Reading a nanobody interface, swap by swap

The surface this nanobody covers lies on an archaeal nucleotidyltransferase domain-containing protein. It runs across strands, loops and the sides of helices, taking in a cluster of aspartates, a stretch of aliphatic and aromatic side chains, and several positive charges.

Target sequence: MQIIRDTVINEARKEGVKVKDIILFGSRARGDYKEDSDWDLLIVVGSSPDRESVRRLQYRIYRALSRNRIYCDIIVVSEEYYVKYKNIVGTIAYYAHQEGKRVE

Starting nanobody: EVQLVESGGGVVQPGGSLRLSCAASGFTLSDYLMYWYRQAAGIERELIATIYGRNKTYYVDSVKGRFTISRDNSENTMYLQMNSLRAEDTGLYYCARVDVLRGEPDYWGQGTLVTVSS

Folding the sequences together gives this model.
Amino acid sequence: MQIIRDTVINEARKEGVKVKDIILFGSRARGDYKEDSDWDLLIVVGSSPDRESVRRLQYRIYRALSRNRIYCDIIVVSEEYYVKYKNIVGTIAYYAHQEGKRVE
Amino acid sequence: EVQLVESGGGVVQPGGSLRLSCAASGFTLSDYLMYWYRQAAGIERELIATIYGRNKTYYVDSVKGRFTISRDNSENTMYLQMNSLRAEDTGLYYCARVDVLRGEPDYWGQGTLVTVSS
Repeated sequence: MQIIRDTVINEARKEGVKVKDIILFGSRARGDYKEDSDWDLLIVVGSSPDRESVRRLQYRIYRALSRNRIYCDIIVVSEEYYVKYKNIVGTIAYYAHQEGKRVE
Repeated sequence: EVQLVESGGGVVQPGGSLRLSCAASGFTLSDYLMYWYRQAAGIERELIATIYGRNKTYYVDSVKGRFTISRDNSENTMYLQMNSLRAEDTGLYYCARVDVLRGEPDYWGQGTLVTVSS
């Protein structure tokens, strides 16, 4: 969890992206994971970064964590999206809100 | 130009199956969060299935266990396999690309009609 947090914050700083929250969800948050299960990360960002910056950020985090054998599916969402959709069943925000654990 | 084209709808008996397709052009489908919606007679669309990342999927309870969303990246096409169809599944089915940074779907297909009747 510390490696994940530090990596996300460091790479976001390099891209000028403001991280509001990091939420682990999926099997790793539920506790029903297998050893080879991916880590599902929702990164809530402010300052409406452009899509290219988000794509670069996702790639850089994936690469940095994979060096530590942590294999992640990374979704970057705006704070506006997260707040709007966290109570709407079927959305990524909903499942992150329901079962997610903040990465501190 | 971004386009989404749904196909595969039709008339089917209760208990039957259909496979819907959503062909994407103008963008790489696997780079985006993608949804299937349906709209019964009325004015409200209902989100029913989500796919993201490396085939992570989510479903609303009304379709869980009966519908399967999937993706073929070589064909840039998303699918919805619908099994054990019921009359209440009748409606117009849409795929949508989601702009999660702005909080809403930004492109929709035209829809494909599914009718479940005897």

Every structure and outcome here is computed, so gains and losses in binding are predictions rather than measurements. Residues are numbered sequentially along each chain, not by an antibody scheme. Each step makes swaps in the reference, the best nanobody so far, and only a predicted gain is carried forward.

Problem: What does R54->K + R102->H + G103->T do? The binder's R54, in CDR2, salt-bridges target D38 and bonds through its backbone to target D73. In CDR3, R102 grazes target S78, and G103's backbone bonds to target Y85.

Solution: The prediction holds level. K54 has no lasting contact, while H102 brushes target S78 and Y81, and T103 adds packing against target E80 and K84. The new packing may offset the lost bridge.

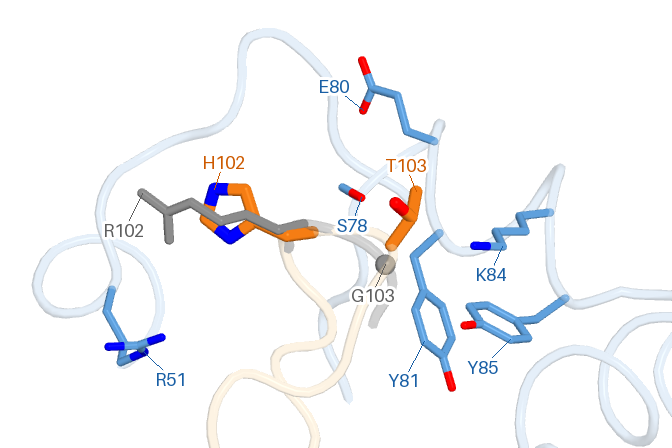
G103->T and R102->H near target E80, Y81 and K84, with old side chains gray, new ones orange and target residues blue. Dashes in these pictures mark polar contacts in a single prediction; only those that persist from model to model count as bonds in the text.

Problem: How does Y58->F + V98->M + V100->P fare? CDR2's Y58 rests on target I92 and Y95. In CDR3, V98 skims target Y81, while V100 meets target V77 and Y81 and hydrogen-bonds to S78.

Solution: Predicted binding is about the same. F58 adds target F25, and M98 lies against target Y81 and Y85. Proline, lacking an amide hydrogen, gives up the backbone pairing with target S78, perhaps cancelling those additions.

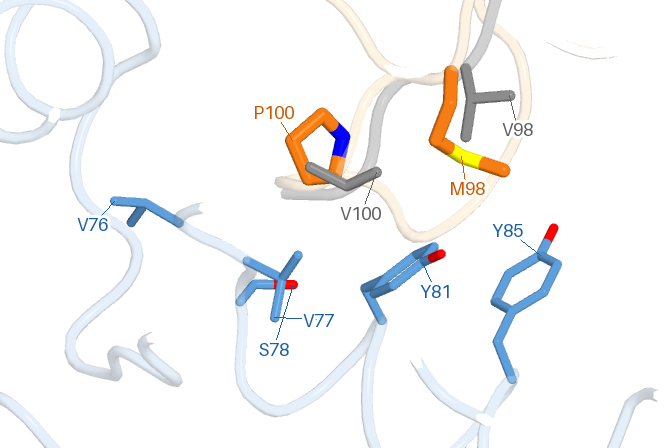
V100->P and V98->M beside target V77, S78, Y81 and Y85.

Problem: What about R102->S alone, replacing the CDR3 arginine that grazes target S78?

Solution: A predicted gain makes this the new reference. Serine itself hardly touches the target, but binder E104 now engages target K84 and Y85, although V100 loses its bonds to target S78. Removing a positive charge near target R51 may help.

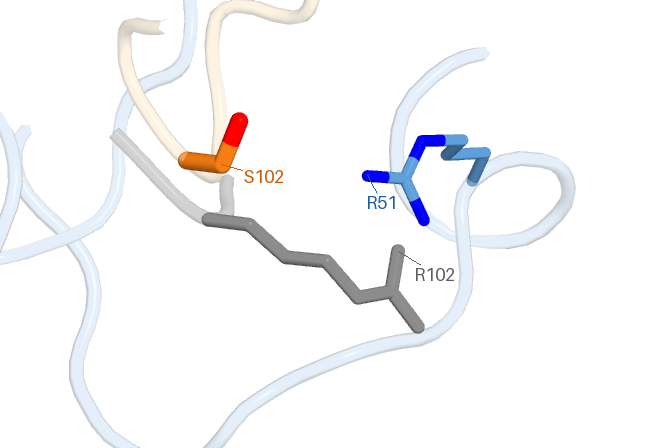
R102->S with target R51.

Problem: What follows from V98->I + S102->R in CDR3? V98 now has no stable partner, and S102 only brushes target Y81 and Y85.

Solution: No real change is predicted, so S102 stays. I98 presses on target Y81 and binder V100 recovers its bonds to target S78, possibly balancing repulsion between R102 and target R51.

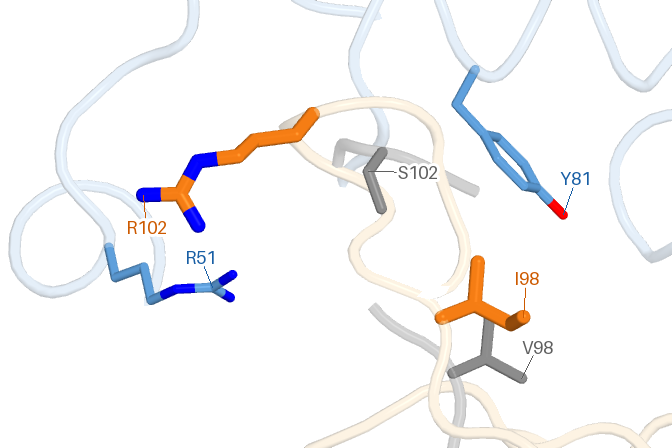
S102->R and V98->I near target R51 and Y81.

Problem: How does CDR1 take L33->I + Y35->P? L33 sits against target I92, and Y35 lightly touches target Y81 and the G90 to I92 loop.

Solution: The result is a predicted loss. I33 adds target I75, but P35 makes no steady contact and framework L47 leaves target T91. Proline may disturb the local backbone, though neither swap is tested alone.

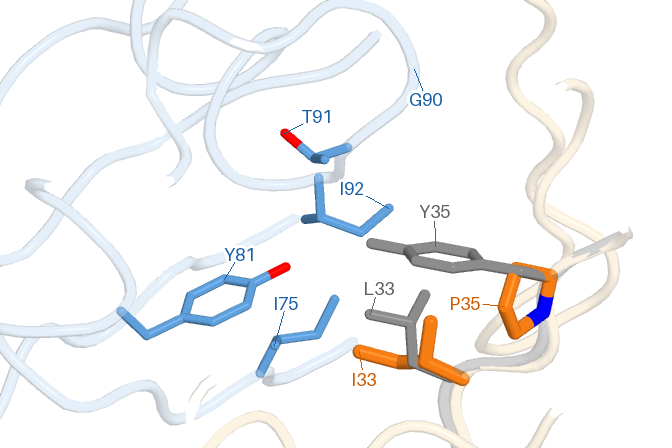
L33->I and Y35->P facing target I75, Y81 and I92.

Problem: What does L101->I do? This CDR3 leucine nestles among target P49, V54, V77 and S78.

Solution: It brings a predicted loss. Isoleucine keeps the backbone bond to target S78 but packs only against P49 and V54. Branching closer to the backbone seems to fit this version of the loop less well.

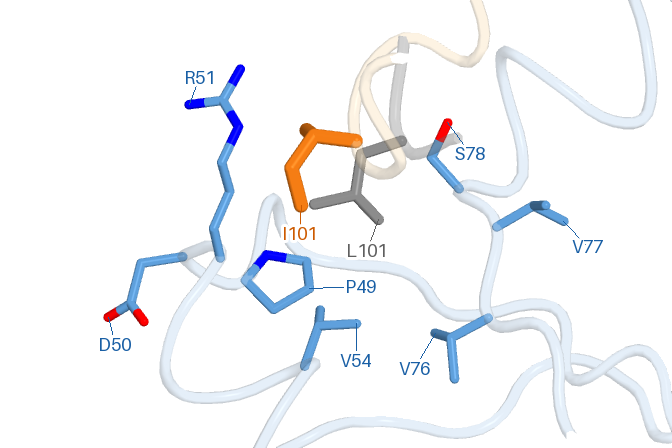
L101->I among target P49, V54, V77 and S78.

Problem: What happens with Y58->W + E104->W? Y58 contacts target F25, I92 and Y95 and hydrogen-bonds to target E99. CDR3's E104 pairs with target K84 and bonds to Y85.

Solution: The predicted loss is large, and the nanobody can no longer be placed reliably. Excess bulk or the missing salt bridge could be responsible, but there are no trustworthy contacts to inspect.

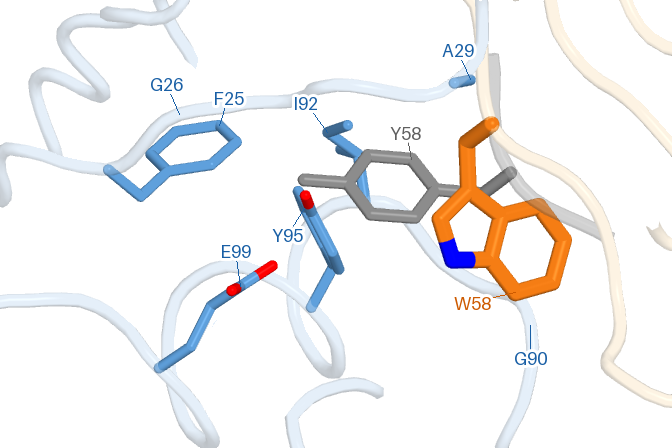
Y58->W near target F25, I92, Y95 and E99.

Problem: Where does Y52->T + L101->Y + G103->Y lead? CDR2's Y52 lies against target F25, I75 and I92 and hydrogen-bonds to D40. L101 sits by target P49 and V54, and G103 bonds to target Y85.

Solution: To a large predicted loss, with no dependable binding geometry. CDR2 loses a ring while CDR3 takes on bulky ones, and either could be costly.

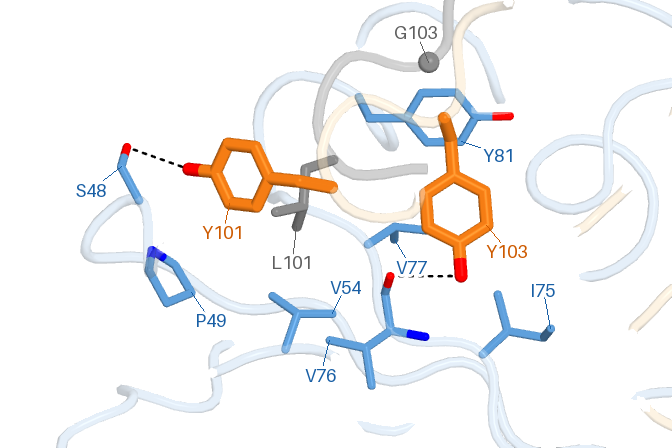
L101->Y and G103->Y near target P49, V54, V77 and Y81.

Problem: What does Y52->N do alone, at the tyrosine touching target F25, D40, I75 and I92?

Solution: Another large loss is predicted, and the placement is again uncertain. Asparagine can hydrogen-bond, but probably lacks the reach and surface to serve both the aspartate and the hydrophobic patch.

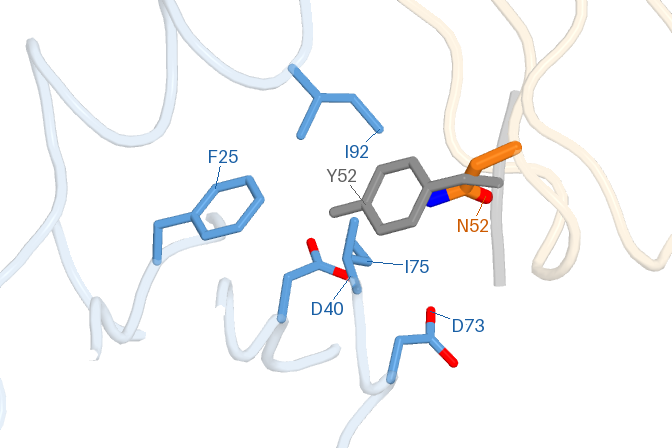
Y52->N with target F25, D40, I75 and I92.

Problem: How does K56->R compare? This CDR2 lysine forms salt bridges with target D40 and D73.

Solution: It gives a predicted loss. Arginine holds target D40 but not D73, and binder L101 loses some packing. Lysine's compact charged tip may fit between the aspartates better than a broad guanidinium.

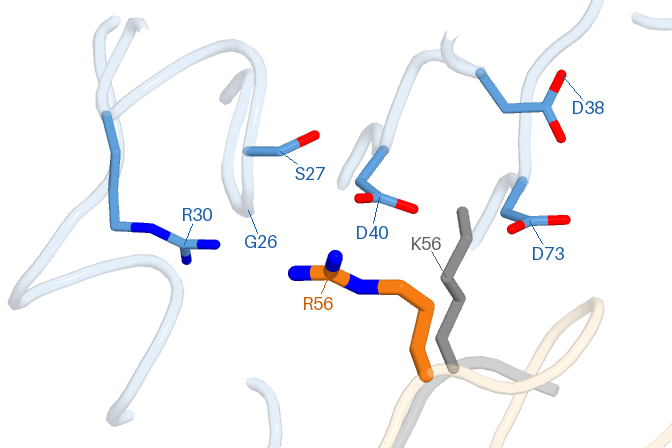
K56->R beside target D38, D40 and D73.

Problem: What comes of G53->E, at a CDR2 glycine that just reaches target D73?

Solution: A large predicted loss follows. E53 bridges to target R55, but binder L33 and T50 come off target I92, and Y52 off target F25. The new charge pair apparently cannot pay for disrupted hydrophobic packing.

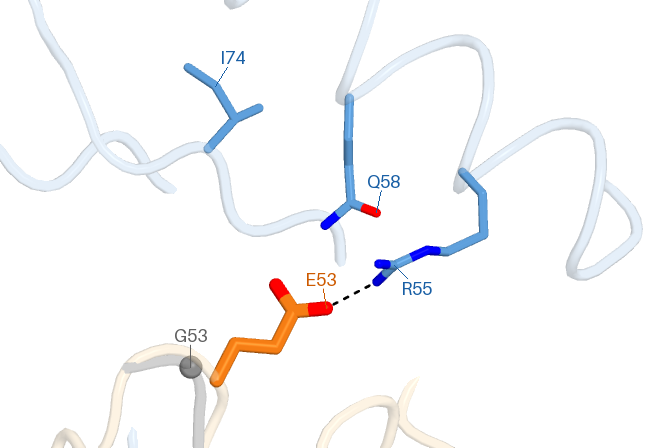
G53->E near target R55, Q58 and I74, with the old binder overlaid on the new pose.

Problem: What is the effect of L33->M + D99->Q? L33 touches target I92, and CDR3's D99 salt-bridges target R51.

Solution: The pair yields a predicted loss. M33 still meets target I92, whereas neutral Q99 merely leans on target R51, which now has binder R97 close by. Losing the charge pair is a plausible cause.

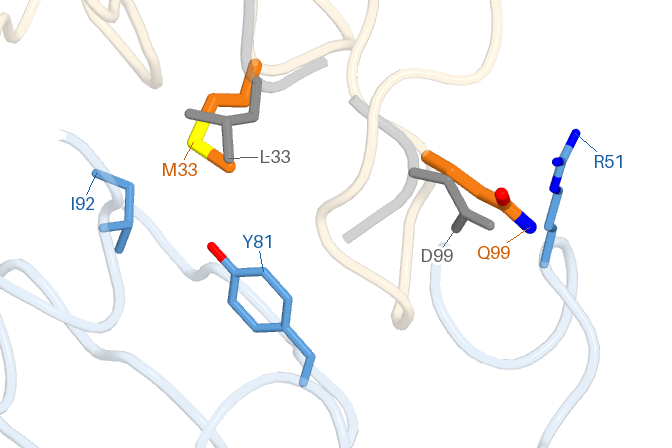
L33->M and D99->Q with target R51, Y81 and I92.

Problem: How does CDR3 respond to V98->M + V100->T + G103->A? V98 lacks a steady contact, V100 touches target V77, and G103 bonds to target Y85.

Solution: With a large predicted gain, and the reference takes all three swaps. M98 covers target Y81 and Y85. T100, shaped like valine but carrying a hydroxyl, bonds to the backbone of target V76, while its own backbone pairs with target S78. A103 packs against target E80 and Y81. Better packing and hydrogen bonding probably act together.

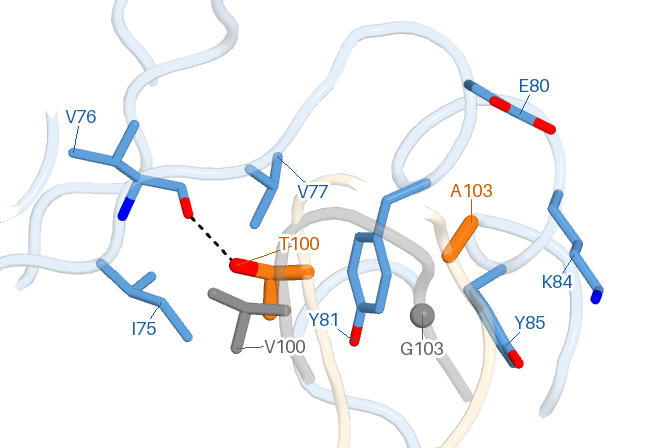
V100->T and G103->A along target V76, V77, E80 and Y81.

Problem: What does D31->R + L101->I do? CDR1's D31 has no regular partner, and L101 now rests on target R51 and V54.

Solution: This step is a predicted gain and becomes the reference. R31 makes no lasting contact, I101 adds target P49, and binder K56 reaches target D38. Isoleucine lost out earlier, so either the remodelled CDR3 suits it or R31 helps indirectly. The contacts do not settle which.

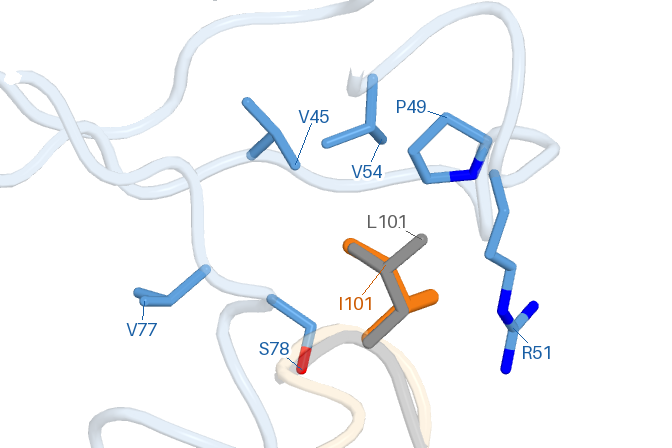
L101->I among target P49, R51 and V54.

Problem: What about A103->G, at the CDR3 alanine lying against target E80 and Y81?

Solution: A loss is predicted. Glycine retains the backbone bonds to target K84 and Y85 but not the packing. This isolates alanine's methyl group, which likely helps by filling space or steadying the loop.

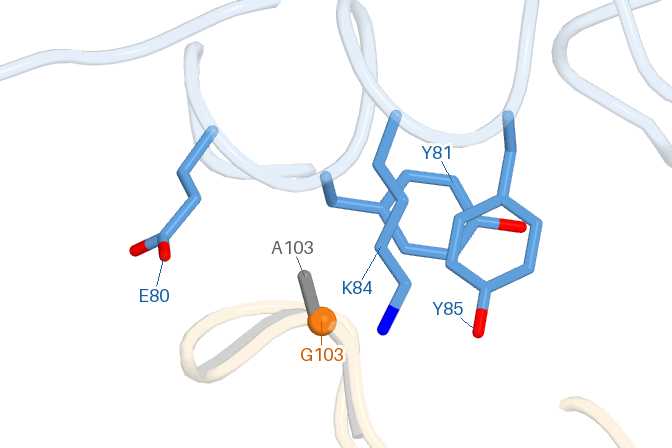
A103->G beside target E80, Y81, K84 and Y85.

Problem: How does T50->L + Y52->I + I101->H turn out? CDR2's T50 bonds to the backbone of target G90. Y52 engages target F25, D40, D73 and I92, and I101 meets target P49, R51 and V54.

Solution: It is a large predicted loss, leaving no credible arrangement of the complex. That fits the other Y52 replacements, although the accompanying swaps may contribute.

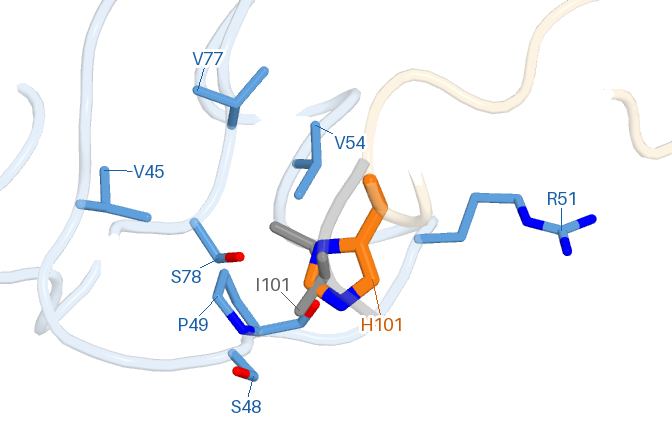
I101->H near target P49, R51, V54 and V77.

Problem: What does G53->Y do, where the CDR2 glycine skims target D73?

Solution: The outcome is a predicted loss, even though tyrosine bonds to target Q58 and packs against D73. Binder R54 trades its backbone bond to target D73 for a salt bridge, and T100 leaves target I75. As with glutamate, a large side chain here may unsettle other contacts.

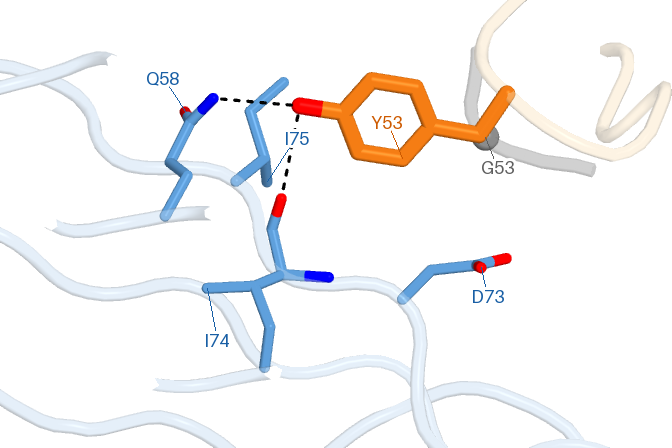
G53->Y with target Q58, D73 and I75.

Problem: What results from Y32->W + R54->N + Y58->V? CDR1's Y32 grazes target R55, R54 holds target D38 and D73, and Y58 covers target G90, I92 and Y95.

Solution: These swaps give a predicted loss. W32 finds target R51, but neither N54 nor binder K56 bridges to target D38, and V58 misses target I92. The lost contacts probably outweigh the new ones.

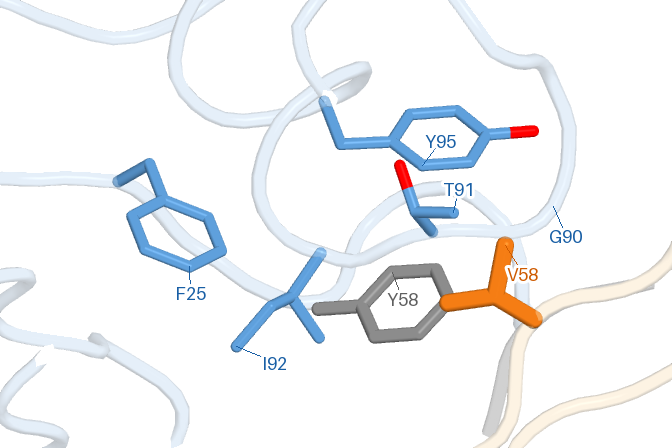
Y58->V facing target G90, I92 and Y95.

The best design carries D31->R + V98->M + V100->T + L101->I + R102->S + G103->A, a large predicted gain over the start with a confidently modelled interface.

Final nanobody: EVQLVESGGGVVQPGGSLRLSCAASGFTLSRYLMYWYRQAAGIERELIATIYGRNKTYYVDSVKGRFTISRDNSENTMYLQMNSLRAEDTGLYYCARMDTISAEPDYWGQGTLVTVSS

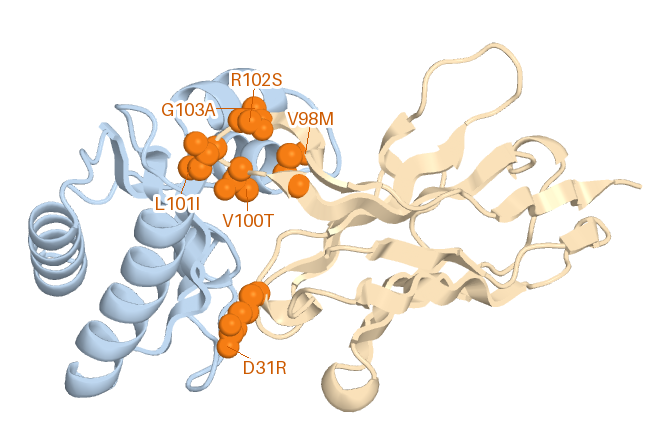
The final complex, with the target pale blue, the binder pale orange and side chains that differ from the start as orange spheres.

The predictions favor a binder that covers the target's hydrophobic patch around F25, I75 and I92 with L33, Y52 and Y58, while L47 and T50 hold the target loop at G90. The target's D38, D40 and D73 call for positive partners, here binder R54 and K56, with lysine preferred to arginine at 56.

In CDR3, they favor methionine at 98 against target Y81 and Y85, a small hydrogen-bonding threonine at 100, an aliphatic residue at 101, serine at 102 and alanine at 103. Acidic residues at 99 and 104 complement target R51 and K84.

They argue against removing the binder's Y52 ring or putting large side chains at G53 and, less certainly because the swaps came in groups, against proline at 35 or bulky aromatics at 101, 103 and 104. A new contact is no sure predicted gain when it displaces existing ones.